Reasoning Through Sequence Swaps: A Nanobody Against an Imm33 Domain-Containing Protein

The target is an immunity protein Imm33 domain-containing protein from Ornithinimicrobium, and the binder is a nanobody. Every structure and outcome here is computed, not measured: the effect of each swap is inferred from how a structure prediction model judges the interface. Whether any of these designs really binds is unknown.

Target sequence: MELDAARVARIYGSPLHLPDPSEMLGLAQDAREEAWPLNGLRHRPEGGACGWFVWAGEELSADPDFFRPVHVGHLATRCPSVLPYLGLAPGWRFLIAPGYEDVWCDPSLLSPVVRRW

Starting nanobody: EVQLVESGGGVVQPGGSLRLSCAASGSIFSISTMAWYRQAPGKQRELVALIYFNGSTESADSVKGRFTISRVNAKDTVYLQMNSLRPEDTALYYCYMEIVFNPERPDYWGQGTLVTVSS

Computed backbone of the complex, before any changes:
């Protein structure tokens, strides 16, 4: 996983920001291996959240129940194909399926945190 | 629907203490970031202290060593212990909740509880 993540970060020009396996990410209920395409976006890490959100398909929901927190380490059994992308820095996105890979930076994901100092 | 209800405000002398409480309704408290903001007359609302869902905390420099934020997830409640109070701490104190595990980060505000520090 770490070697693959370093390769992905290098190819796309992202700094390498590996999450700790004990950190949590948001996983959509429908996200599982082979529920293609698998979609991801990364916010800034905070308070034990690594910033990742992973879901199946293209549609993102604002429903509070759409995502649930899971440990990064648990993702190896749920969606192993996303693991190489989790080293992409905050502000990065991926959309993947067999034979398809789209990785890009979206700086809007890094908007100032109004609730901070 | 999430509601935040603050309590514990009041009038206290300089050097005194108060403990603010904020009870949250709804099932998502334990996975939310909680905070206290304050707004003094003629000033903008400012962040006072924040506690992440994992229990780690941050405080404004102006209150470090005097104020402590804490949470009890079993009670869906966040607290602000305010010690060594000063007249400049006089403000309306607001409870704030943010849903961390939703990319839109929806947030909620309480109505506020008034703290007055005067002789």
């Amino acid at each position: 996983m770490e070697l693959d993540a370093a390769r992905v970060a290098r190819i796309y020009g992202s700094p390498l920001h590996l999450p700790d396996p004990s950190e949590m990410l948001g996983l959509a209920q429908d996200a599982r291996e082979e529920a293609w395409p698998l979609n991801g976006l990364r916010h800034r890490p905070e308070g034990g959240a690594c910033g990742w959100f992973v879901w199946a398909g293209e549609e993102l929901s604002a429903d509070p129940d759409f995502f649930r927190p899971v440990h990064v380490g648990h993702l190896a059994t749920r969606c192993p194909s996303v693991l190489p992308y989790l080293g992409l820095a905050p502000g990065w996105r991926f959309l993947i399926a067999p034979g398809y890979e789209d990785v890009w930076c979206d700086p809007s994901l890094l908007s100032p945190v109004v609730r901070r100092w | 629907e999430v509601q935040l209800v603050e309590s514990g405000g009041g009038v206290v002398q300089p050097g005194g203490s108060l403990r603010l409480s904020c009870a949250a309704s709804g099932s998502i408290f334990s996975i939310s970031t909680m905070a206290w903001y304050r707004q003094a007359p003629g000033k903008q609302r400012e962040l006072v202290a924040l506690i992440y869902f994992n229990g780690s905390t941050e405080s404004a420099d102006s209150v470090k060593g005097r104020f402590t934020i804490s949470r009890v997830n079993a009670k869906d409640t966040v607290y602000l212990q305010m010690n060594s109070l000063r007249p400049e701490d006089t403000a309306l104190y607001y409870c704030y909740m943010e849903i961390v595990f939703n990319p839109e980060r929806p947030d909620y505000w309480g109505q506020g509880t008034l703290v007055t520090v005067s002789s």

Numbers run sequentially along each chain, so they may differ from standard antibody numbering. The predicted site on the target combines a nonpolar patch (Met24, Leu25, Phe53, Phe67, Pro69), a glycine-containing loop (Glu46, Gly47, Gly48, Ala49) and the end of the chain (Val113 to Trp117), which carries Arg115 and Arg116. In the starting design, the nanobody's CDR3 places Phe101 on the nonpolar patch and Arg105 beside the target's Glu46. Its CDR2 places Tyr52, Phe53 and Asn54 along the glycine loop, and Glu58 against Trp117. Each design below carries two swaps and is compared with the best design so far.

1. Take the starting nanobody and make two swaps, Ser59 to Tyr in CDR2 and Phe101 to Tyr in CDR3. Is the result a gain, a loss or neutral for predicted binding?
Result: Loss, and a large one; the starting design remains the best. Phe101 packs on the target's Met24, Leu25, Ala49 and Pro69, whereas Tyr101 keeps only Pro69. Residue 59 barely meets Trp117 either way. A likely reason is that tyrosine's added hydroxyl suits this nonpolar patch poorly, though the two swaps are not separated.

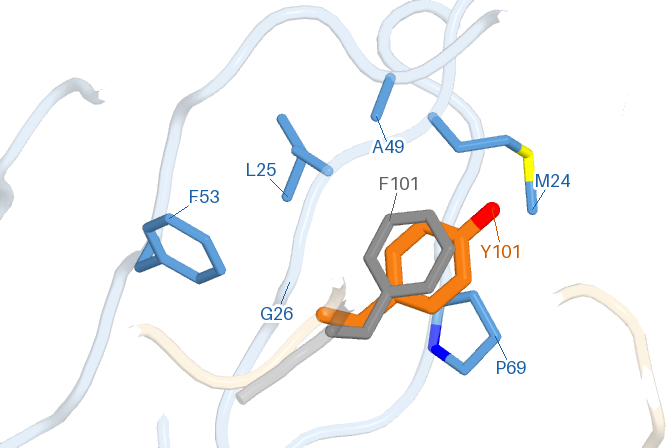
Close-up of Phe101 to Tyr, with the old side chain in gray, the new one in orange, and the target's Met24, Leu25, Gly26, Ala49, Phe53 and Pro69 in blue. Here and below, any dashes link polar atoms that lie close in one sampled model; a bond that most other predictions lack is treated as absent in the text.

2. Now try two CDR3 swaps on the same starting design, Glu98 to Trp and Pro103 to Gln. Does this design outperform the best so far in predicted binding?
Result: No, it is predicted to bind worse, so the starting design stands. Glu98 sits near the target's Glu46, a like charge, but also forms a salt bridge with Arg115. Trp98 touches both residues and hydrogen-bonds to Glu46, yet the salt bridge is gone, which may be part of the cost. Gln103 keeps Pro103's contacts with Phe53, Leu60 and Phe67 and adds Leu41, so the contacts give no clear case against it.

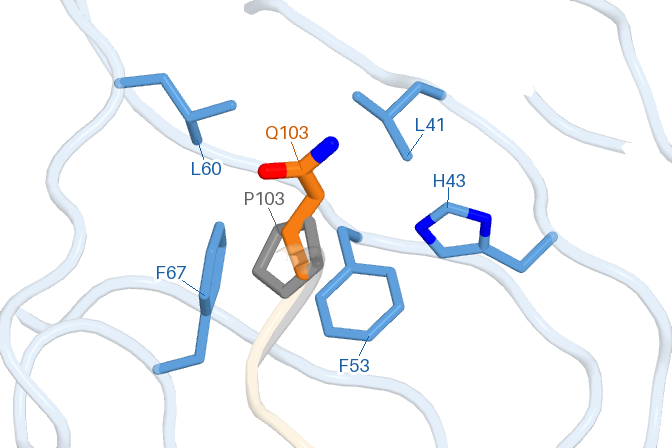
Close-up of Pro103 to Gln, with the target's Leu41, His43, Phe53, Leu60 and Phe67.

3. Swap Tyr52 to Arg in CDR2 and Phe101 to Asn in CDR3. If tighter binding is the goal, is this design worth synthesizing?
Result: Probably not; it is predicted to bind far worse, and the best design is unchanged. Tyr52 had packed on the target's Glu46 and Gly47 and hydrogen-bonded to Arg116, while Phe101 covered the nonpolar patch. The model does not settle on a placement for the new design, so its contacts cannot be read. One plausible factor is that polar asparagine is a poor stand-in for phenylalanine on a nonpolar surface.

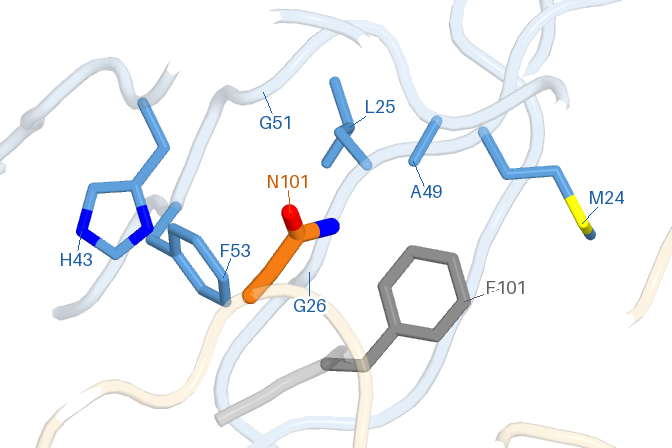
Close-up of Phe101 to Asn, the variant laid onto the earlier design's pose, with the target's Met24, Leu25, Gly26, His43, Ala49, Gly51 and Phe53.

4. Stay in CDR2 and swap Phe53 to Ser and Glu58 to Met. Would this design bind the target less well than the best so far?
Result: Yes, much less well by prediction, so neither swap is kept. Phe53 of the nanobody had packed on the target's Met24, Gly47, Gly48 and Ala49, and Glu58 had hydrogen-bonded to Trp117. No reliable placement emerges for the variant. Serine is small and polar, so it probably cannot replace the surface that phenylalanine covered, but the loss of Glu58 may matter as well.

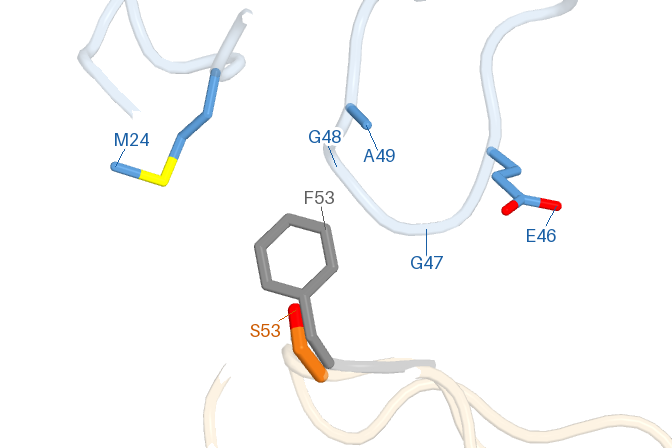
Close-up of Phe53 to Ser, the variant laid onto the earlier design's pose, with the target's Met24, Glu46, Gly47, Gly48 and Ala49.

5. Two more CDR2 swaps: Asn54 to Gly and Glu58 to Lys. Do they damage predicted binding to the target?
Result: They do, severely, and the starting design is still the one to beat. The side chain of Asn54 had hydrogen-bonded to the backbone of the target's Gly47, and Glu58 had bonded to Trp117. Glycine has no side chain with which to make the first bond, and lysine reverses the charge at position 58 near a target region rich in arginine. Either could contribute, but the model gives no trustworthy pose to check against.

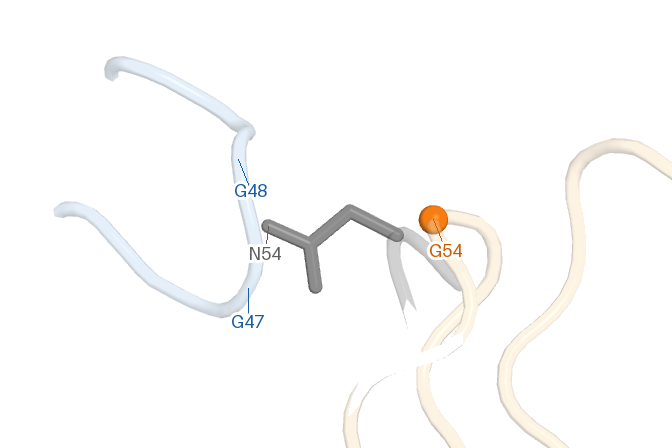
Close-up of Asn54 to Gly, with the target's Gly47 and Gly48.

6. Swap Ser56 to Thr in CDR2 and Arg105 to Ile in CDR3. What is your best estimate: is binding strengthened, weakened or preserved?
Result: Weakened, by this estimate, and the best design does not change. Arg105 had formed a salt bridge with the target's Glu46 and packed on His43. Ile105 packs on Ala62 and Pro64 instead. Position 56 only grazes Gly47 before and after. The likeliest reason is the lost charge pairing, since isoleucine cannot answer an acidic residue.

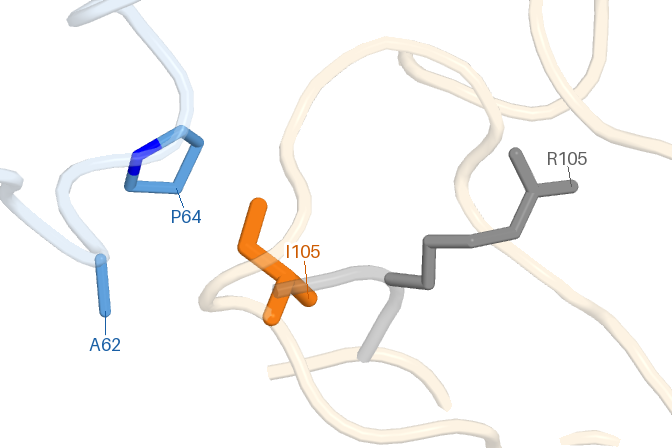
Close-up of Arg105 to Ile, the old binder laid onto the new pose, with the target's Ala62 and Pro64.

7. Swap Ile31 to Leu in CDR1 and Phe53 to Ile in CDR2. Gain, loss or neutral?
Result: Gain, as predicted; this becomes the best design so far, and both swaps are carried forward. Leu31 packs on the target's Pro69 just as Ile31 did. Ile53 touches only Gly48, where Phe53 had reached Met24, Gly47, Gly48 and Ala49, and the Asn54 side chain loses its hydrogen bond to Gly47. The listed contacts shrink, so they do not explain the improvement, and the two swaps cannot be credited separately.

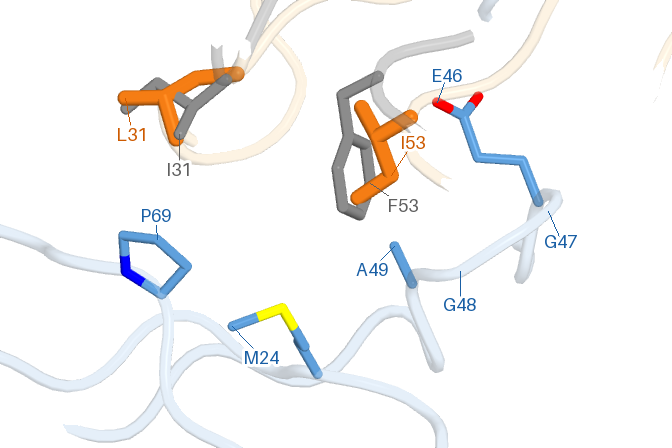
Close-up of Phe53 to Ile and Ile31 to Leu, with the target's Met24, Glu46, Gly47, Gly48, Ala49 and Pro69.

8. From this new best design, swap Leu50 to Met and Asn54 to Tyr, both in CDR2. Does the variant outperform it?
Result: No, it falls far short in the prediction, and Leu50 and Asn54 stay. Leu50 had packed on the target's Trp117, and Asn54 on Gly47 and Gly48. The variant has no dependable pose. Tyrosine is much larger than asparagine, so crowding against the glycine loop is a reasonable suspicion, though not one the model's output can confirm.

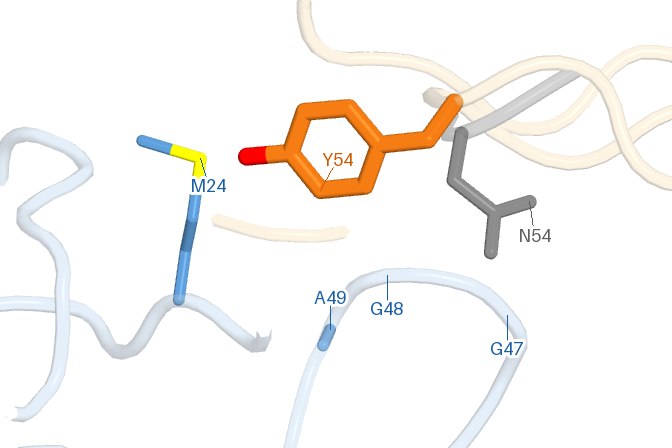
Close-up of Asn54 to Tyr, the variant laid onto the earlier design's pose, with the target's Met24, Gly47, Gly48 and Ala49.

9. Swap Leu31 back to Ile in CDR1 and Val100 to Pro in CDR3. Would you synthesize this one in search of tighter binding?
Result: No, it is expected to bind far worse, so the best design is retained. Yet the contacts hardly move: residue 31 still packs on the target's Pro69, and residue 100 still packs on Glu46. They therefore do not account for the drop. Proline restricts the backbone, which may disturb the CDR3 loop, but that is only an inference.

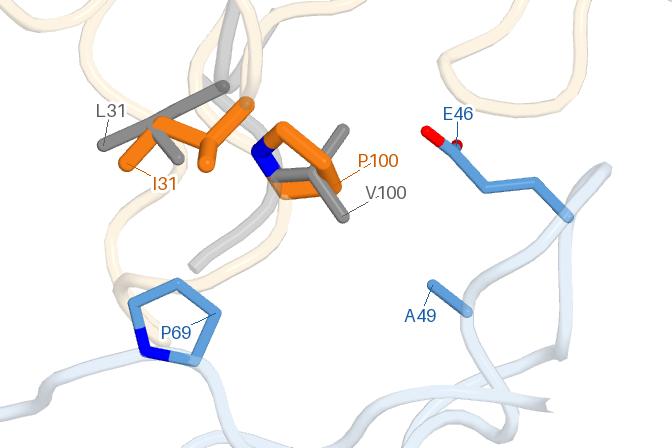
Close-up of Val100 to Pro and Leu31 to Ile, with the target's Glu46, Ala49 and Pro69.

10. Swap Ile53 back to Phe and Asn54 to Gly, neighbors in CDR2. Would this design bind less well than the best so far?
Result: Yes, less well by prediction, and Ile53 and Asn54 are kept. Phe53 regains the target's Met24 while holding Gly48. Gly54 gives up the asparagine side chain's packing on Gly47 and Gly48, leaving a backbone-to-backbone hydrogen bond with Gly47. The missing side chain is a plausible cost, but the return to phenylalanine could also contribute.

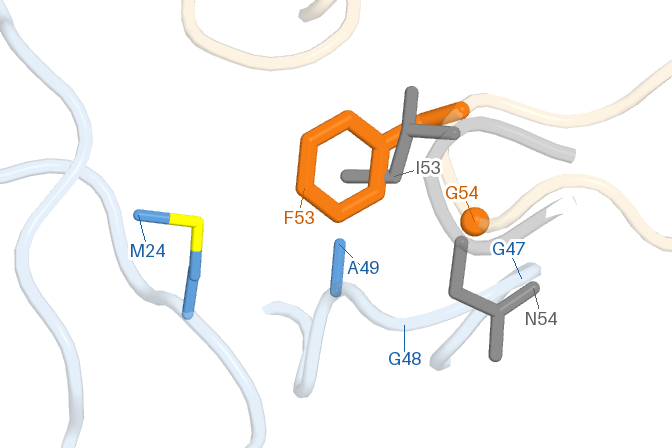
Close-up of Ile53 to Phe and Asn54 to Gly, with the target's Met24, Gly47, Gly48 and Ala49.

11. Swap Tyr52 to Leu in CDR2 and Val100 to Lys in CDR3. Is predicted binding damaged?
Result: It is, heavily, and the best design stays in place. Tyr52 and Val100 of the nanobody had both packed on the target's Glu46, with Tyr52 also on Gly47. Lysine might seem a natural partner for an acidic residue, but no confident placement shows it pairing. Leucine lacks tyrosine's aromatic ring and hydroxyl, which may be part of the loss.

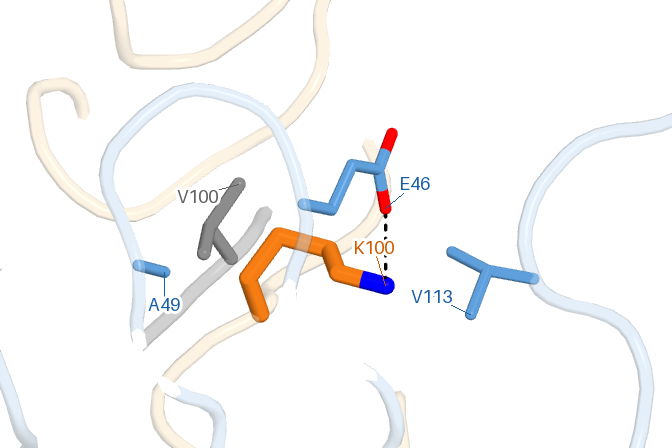
Close-up of Val100 to Lys, with the target's Glu46, Ala49 and Val113.

12. Swap two neighbors in CDR3, Glu98 to Arg and Ile99 to Arg. Is predicted binding strengthened, weakened or preserved?
Result: Strengthened, by this estimate; both arginines are carried forward in a new best design. Glu98 had sat close to the target's Glu46, like charge near like. Arg98 forms a salt bridge with Glu46, and its side chain hydrogen-bonds to the backbone of Val113. Ile99 had no steady contact, while Arg99 pairs with Asp65. Placing positive charge beside acidic residues is the likely reason, even though Arg105 gives up its own salt bridge with Glu46.

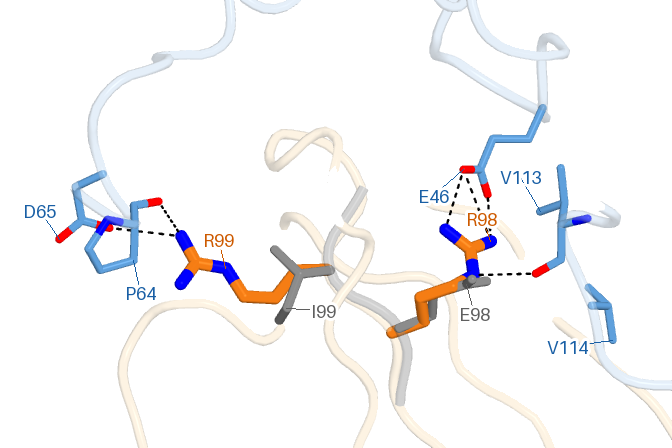
Close-up of Glu98 to Arg and Ile99 to Arg, with the target's Glu46, Pro64, Asp65, Val113 and Val114.

13. Swap Ile28 to Ser and Thr33 to Leu, both in CDR1. Label the variant: gain, loss or neutral?
Result: Gain, in the model's view, and this is now the best design so far, with both swaps kept. Residue 28 has no steady contact with the target before or after. Thr33 had hydrogen-bonded to Glu46, whereas Leu33 packs on Val114. Nonpolar leucine against nonpolar valine is a sensible match and may explain the improvement, though Ser28 was not tested apart from it.

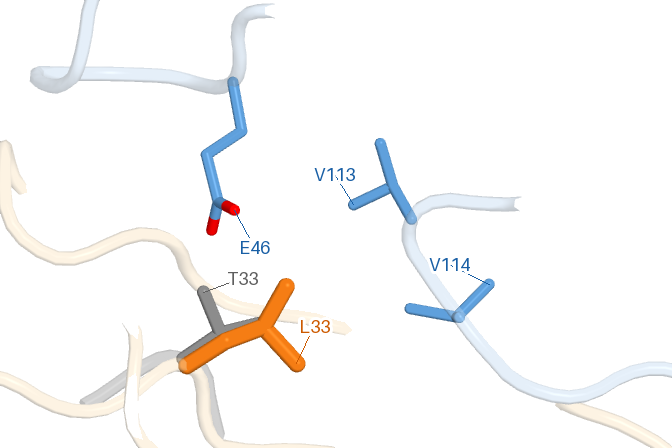
Close-up of Thr33 to Leu, with the target's Glu46, Val113 and Val114.

14. Swap Val100 to His and Phe101 to Tyr, side by side in CDR3. Does this variant outperform the best design so far?
Result: No, it is predicted to do far worse, and Val100 and Phe101 remain. Val100 had packed on the target's Glu46, and Phe101 on Met24, Leu25, Ala49 and Pro69. The variant's pose is too uncertain to interpret. Both swaps add polarity, and tyrosine's hydroxyl in particular may be unwelcome on the nonpolar patch.

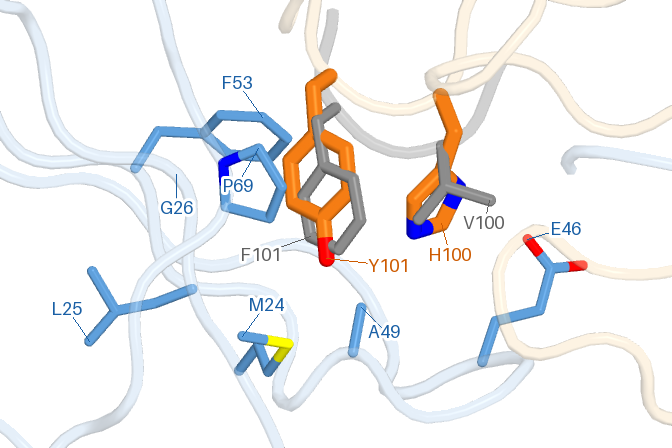
Close-up of Phe101 to Tyr and Val100 to His, with the target's Met24, Leu25, Gly26, Glu46, Ala49, Phe53 and Pro69.

15. Swap Ile53 to Ser in CDR2 and Val100 to Pro in CDR3. Is this design worth making for tighter binding?
Result: Unlikely; the prediction is for far weaker binding, and the best design is untouched. Ile53 had packed on the target's Gly48, and Val100 on Glu46. With no settled pose, the contacts cannot assign blame. Serine offers less nonpolar surface than isoleucine, which may contribute.

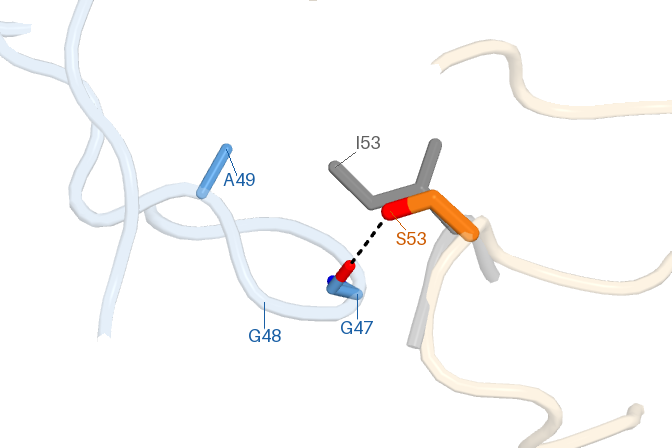
Close-up of Ile53 to Ser, with the target's Gly47, Gly48 and Ala49.

16. Swap Leu33 to Arg in CDR1 and Val100 to Leu in CDR3. Would it bind the target less well than the best so far?
Result: Yes, far less well by prediction, so Leu33 and Val100 are kept. Arg33 gains a salt bridge with the target's Glu46 but loses leucine's packing on Val114. Leu100 still packs on Glu46. Elsewhere, Tyr37 and Tyr96 lose their packing on Arg115. Arg98 already pairs with Glu46, so a second arginine there may add little to offset the lost contacts.

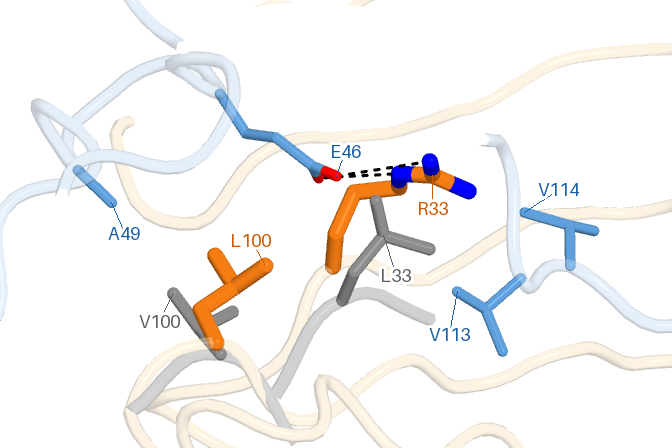
Close-up of Val100 to Leu and Leu33 to Arg, with the target's Glu46, Ala49, Val113 and Val114.

17. Swap Tyr52 to Ser and Ile53 to Leu, both in CDR2. Do these changes damage predicted binding?
Result: They do, by a wide margin, and the best design holds. Ser52 keeps the target's Gly47 but loses Glu46. Leu53 touches Gly47 as well as Gly48, so it gains locally. Farther away, Tyr37 loses its hydrogen bond to the backbone of Arg115, and Arg45 loses Trp117. Serine's small size probably leaves part of tyrosine's surface unreplaced.

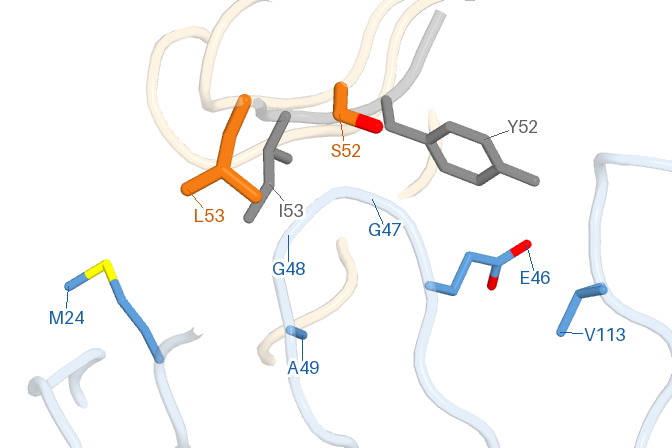
Close-up of Ile53 to Leu and Tyr52 to Ser, with the target's Met24, Glu46, Gly47, Gly48, Ala49 and Val113.

18. Swap Tyr96 to Phe and Phe101 to Leu, both in CDR3. Strengthened, weakened or preserved?
Result: Weakened greatly, by this estimate, and neither swap is adopted. Leu101 packs only on the target's Leu25, where Phe101 had also held Met24, Ala49 and Pro69. Phe96 moves from Arg115 to Val114. Leucine is nonpolar but lacks the aromatic ring, so it probably covers the patch less fully; the change at position 96 may add to the cost.

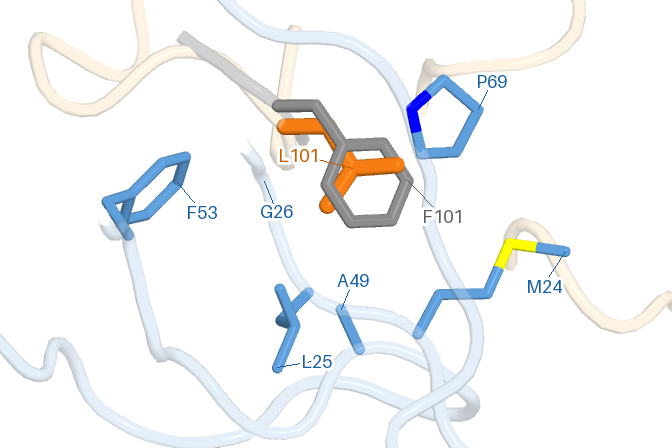
Close-up of Phe101 to Leu, with the target's Met24, Leu25, Gly26, Ala49, Phe53 and Pro69.

19. Swap Arg98 to Leu and Phe101 to Asn, again in CDR3. Gain, loss or neutral?
Result: Loss, and a large one in the prediction; the best design is unchanged. Arg98 had paired with the target's Glu46 and hydrogen-bonded to the backbone of Val113, while Phe101 had covered the nonpolar patch. The model offers no firm pose for the variant. Leucine cannot form a salt bridge and asparagine is polar, so both swaps plausibly hurt.

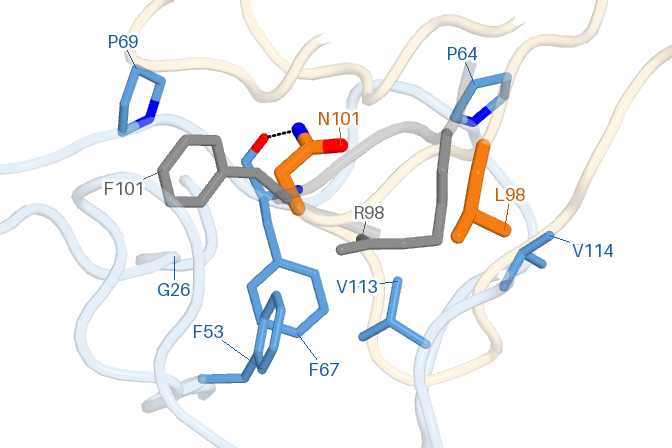
Close-up of Phe101 to Asn and Arg98 to Leu, with the target's Gly26, Phe53, Pro64, Phe67, Pro69, Val113 and Val114.

The overall best is therefore the design reached with Ser28 and Leu33, which also carries Leu31, Ile53, Arg98 and Arg99. It is predicted to bind far better than the starting nanobody.

Final nanobody: EVQLVESGGGVVQPGGSLRLSCAASGSSFSLSLMAWYRQAPGKQRELVALIYINGSTESADSVKGRFTISRVNAKDTVYLQMNSLRPEDTALYYCYMRRVFNPERPDYWGQGTLVTVSS

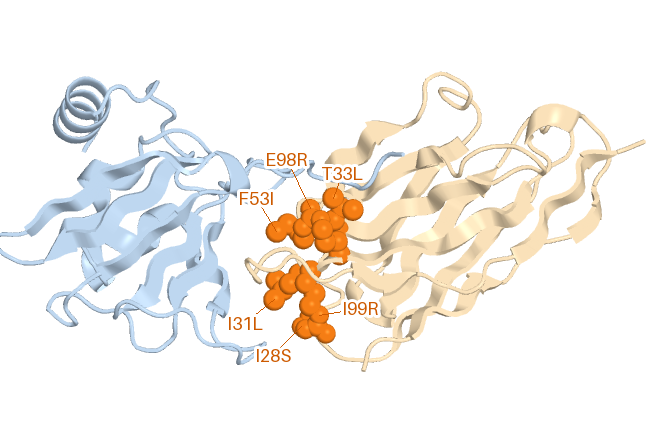
The whole final complex, with the target in pale blue, the binder in pale orange, and the side chains that differ from the start as orange spheres.

What does this target want from a binder? The predictions favor an aromatic, nonpolar side chain at position 101, over the target's Met24, Leu25, Ala49 and Pro69. Tyrosine, asparagine and leucine all came with large predicted losses there, though always beside a second swap.

Near the target's Glu46, they favor positive charge at position 98, where arginine arrived with a gain, and retaining Arg105, which in the final design contacts His43, Ser111 and Pro112. Charge is not welcome everywhere nearby: arginine at position 33 paired with Glu46 in a design that fared far worse, and leucine facing Val114 looks the better choice. Val100 is best left alone, since proline, lysine, histidine and leucine all appeared in much weaker designs.

Along the glycine loop, the predictions favor Tyr52, a medium-sized nonpolar residue such as isoleucine at position 53, and Asn54. Serine at 53 is best avoided, as are glycine and tyrosine at 54. Leu31 suits Pro69, but its benefit was never separated from that of Ile53. At the end of the target chain, Tyr37 and Tyr96 meet Arg115, and keeping both is the cautious choice.

Because every design changed two residues at once, these are preferences to test one swap at a time, not settled rules.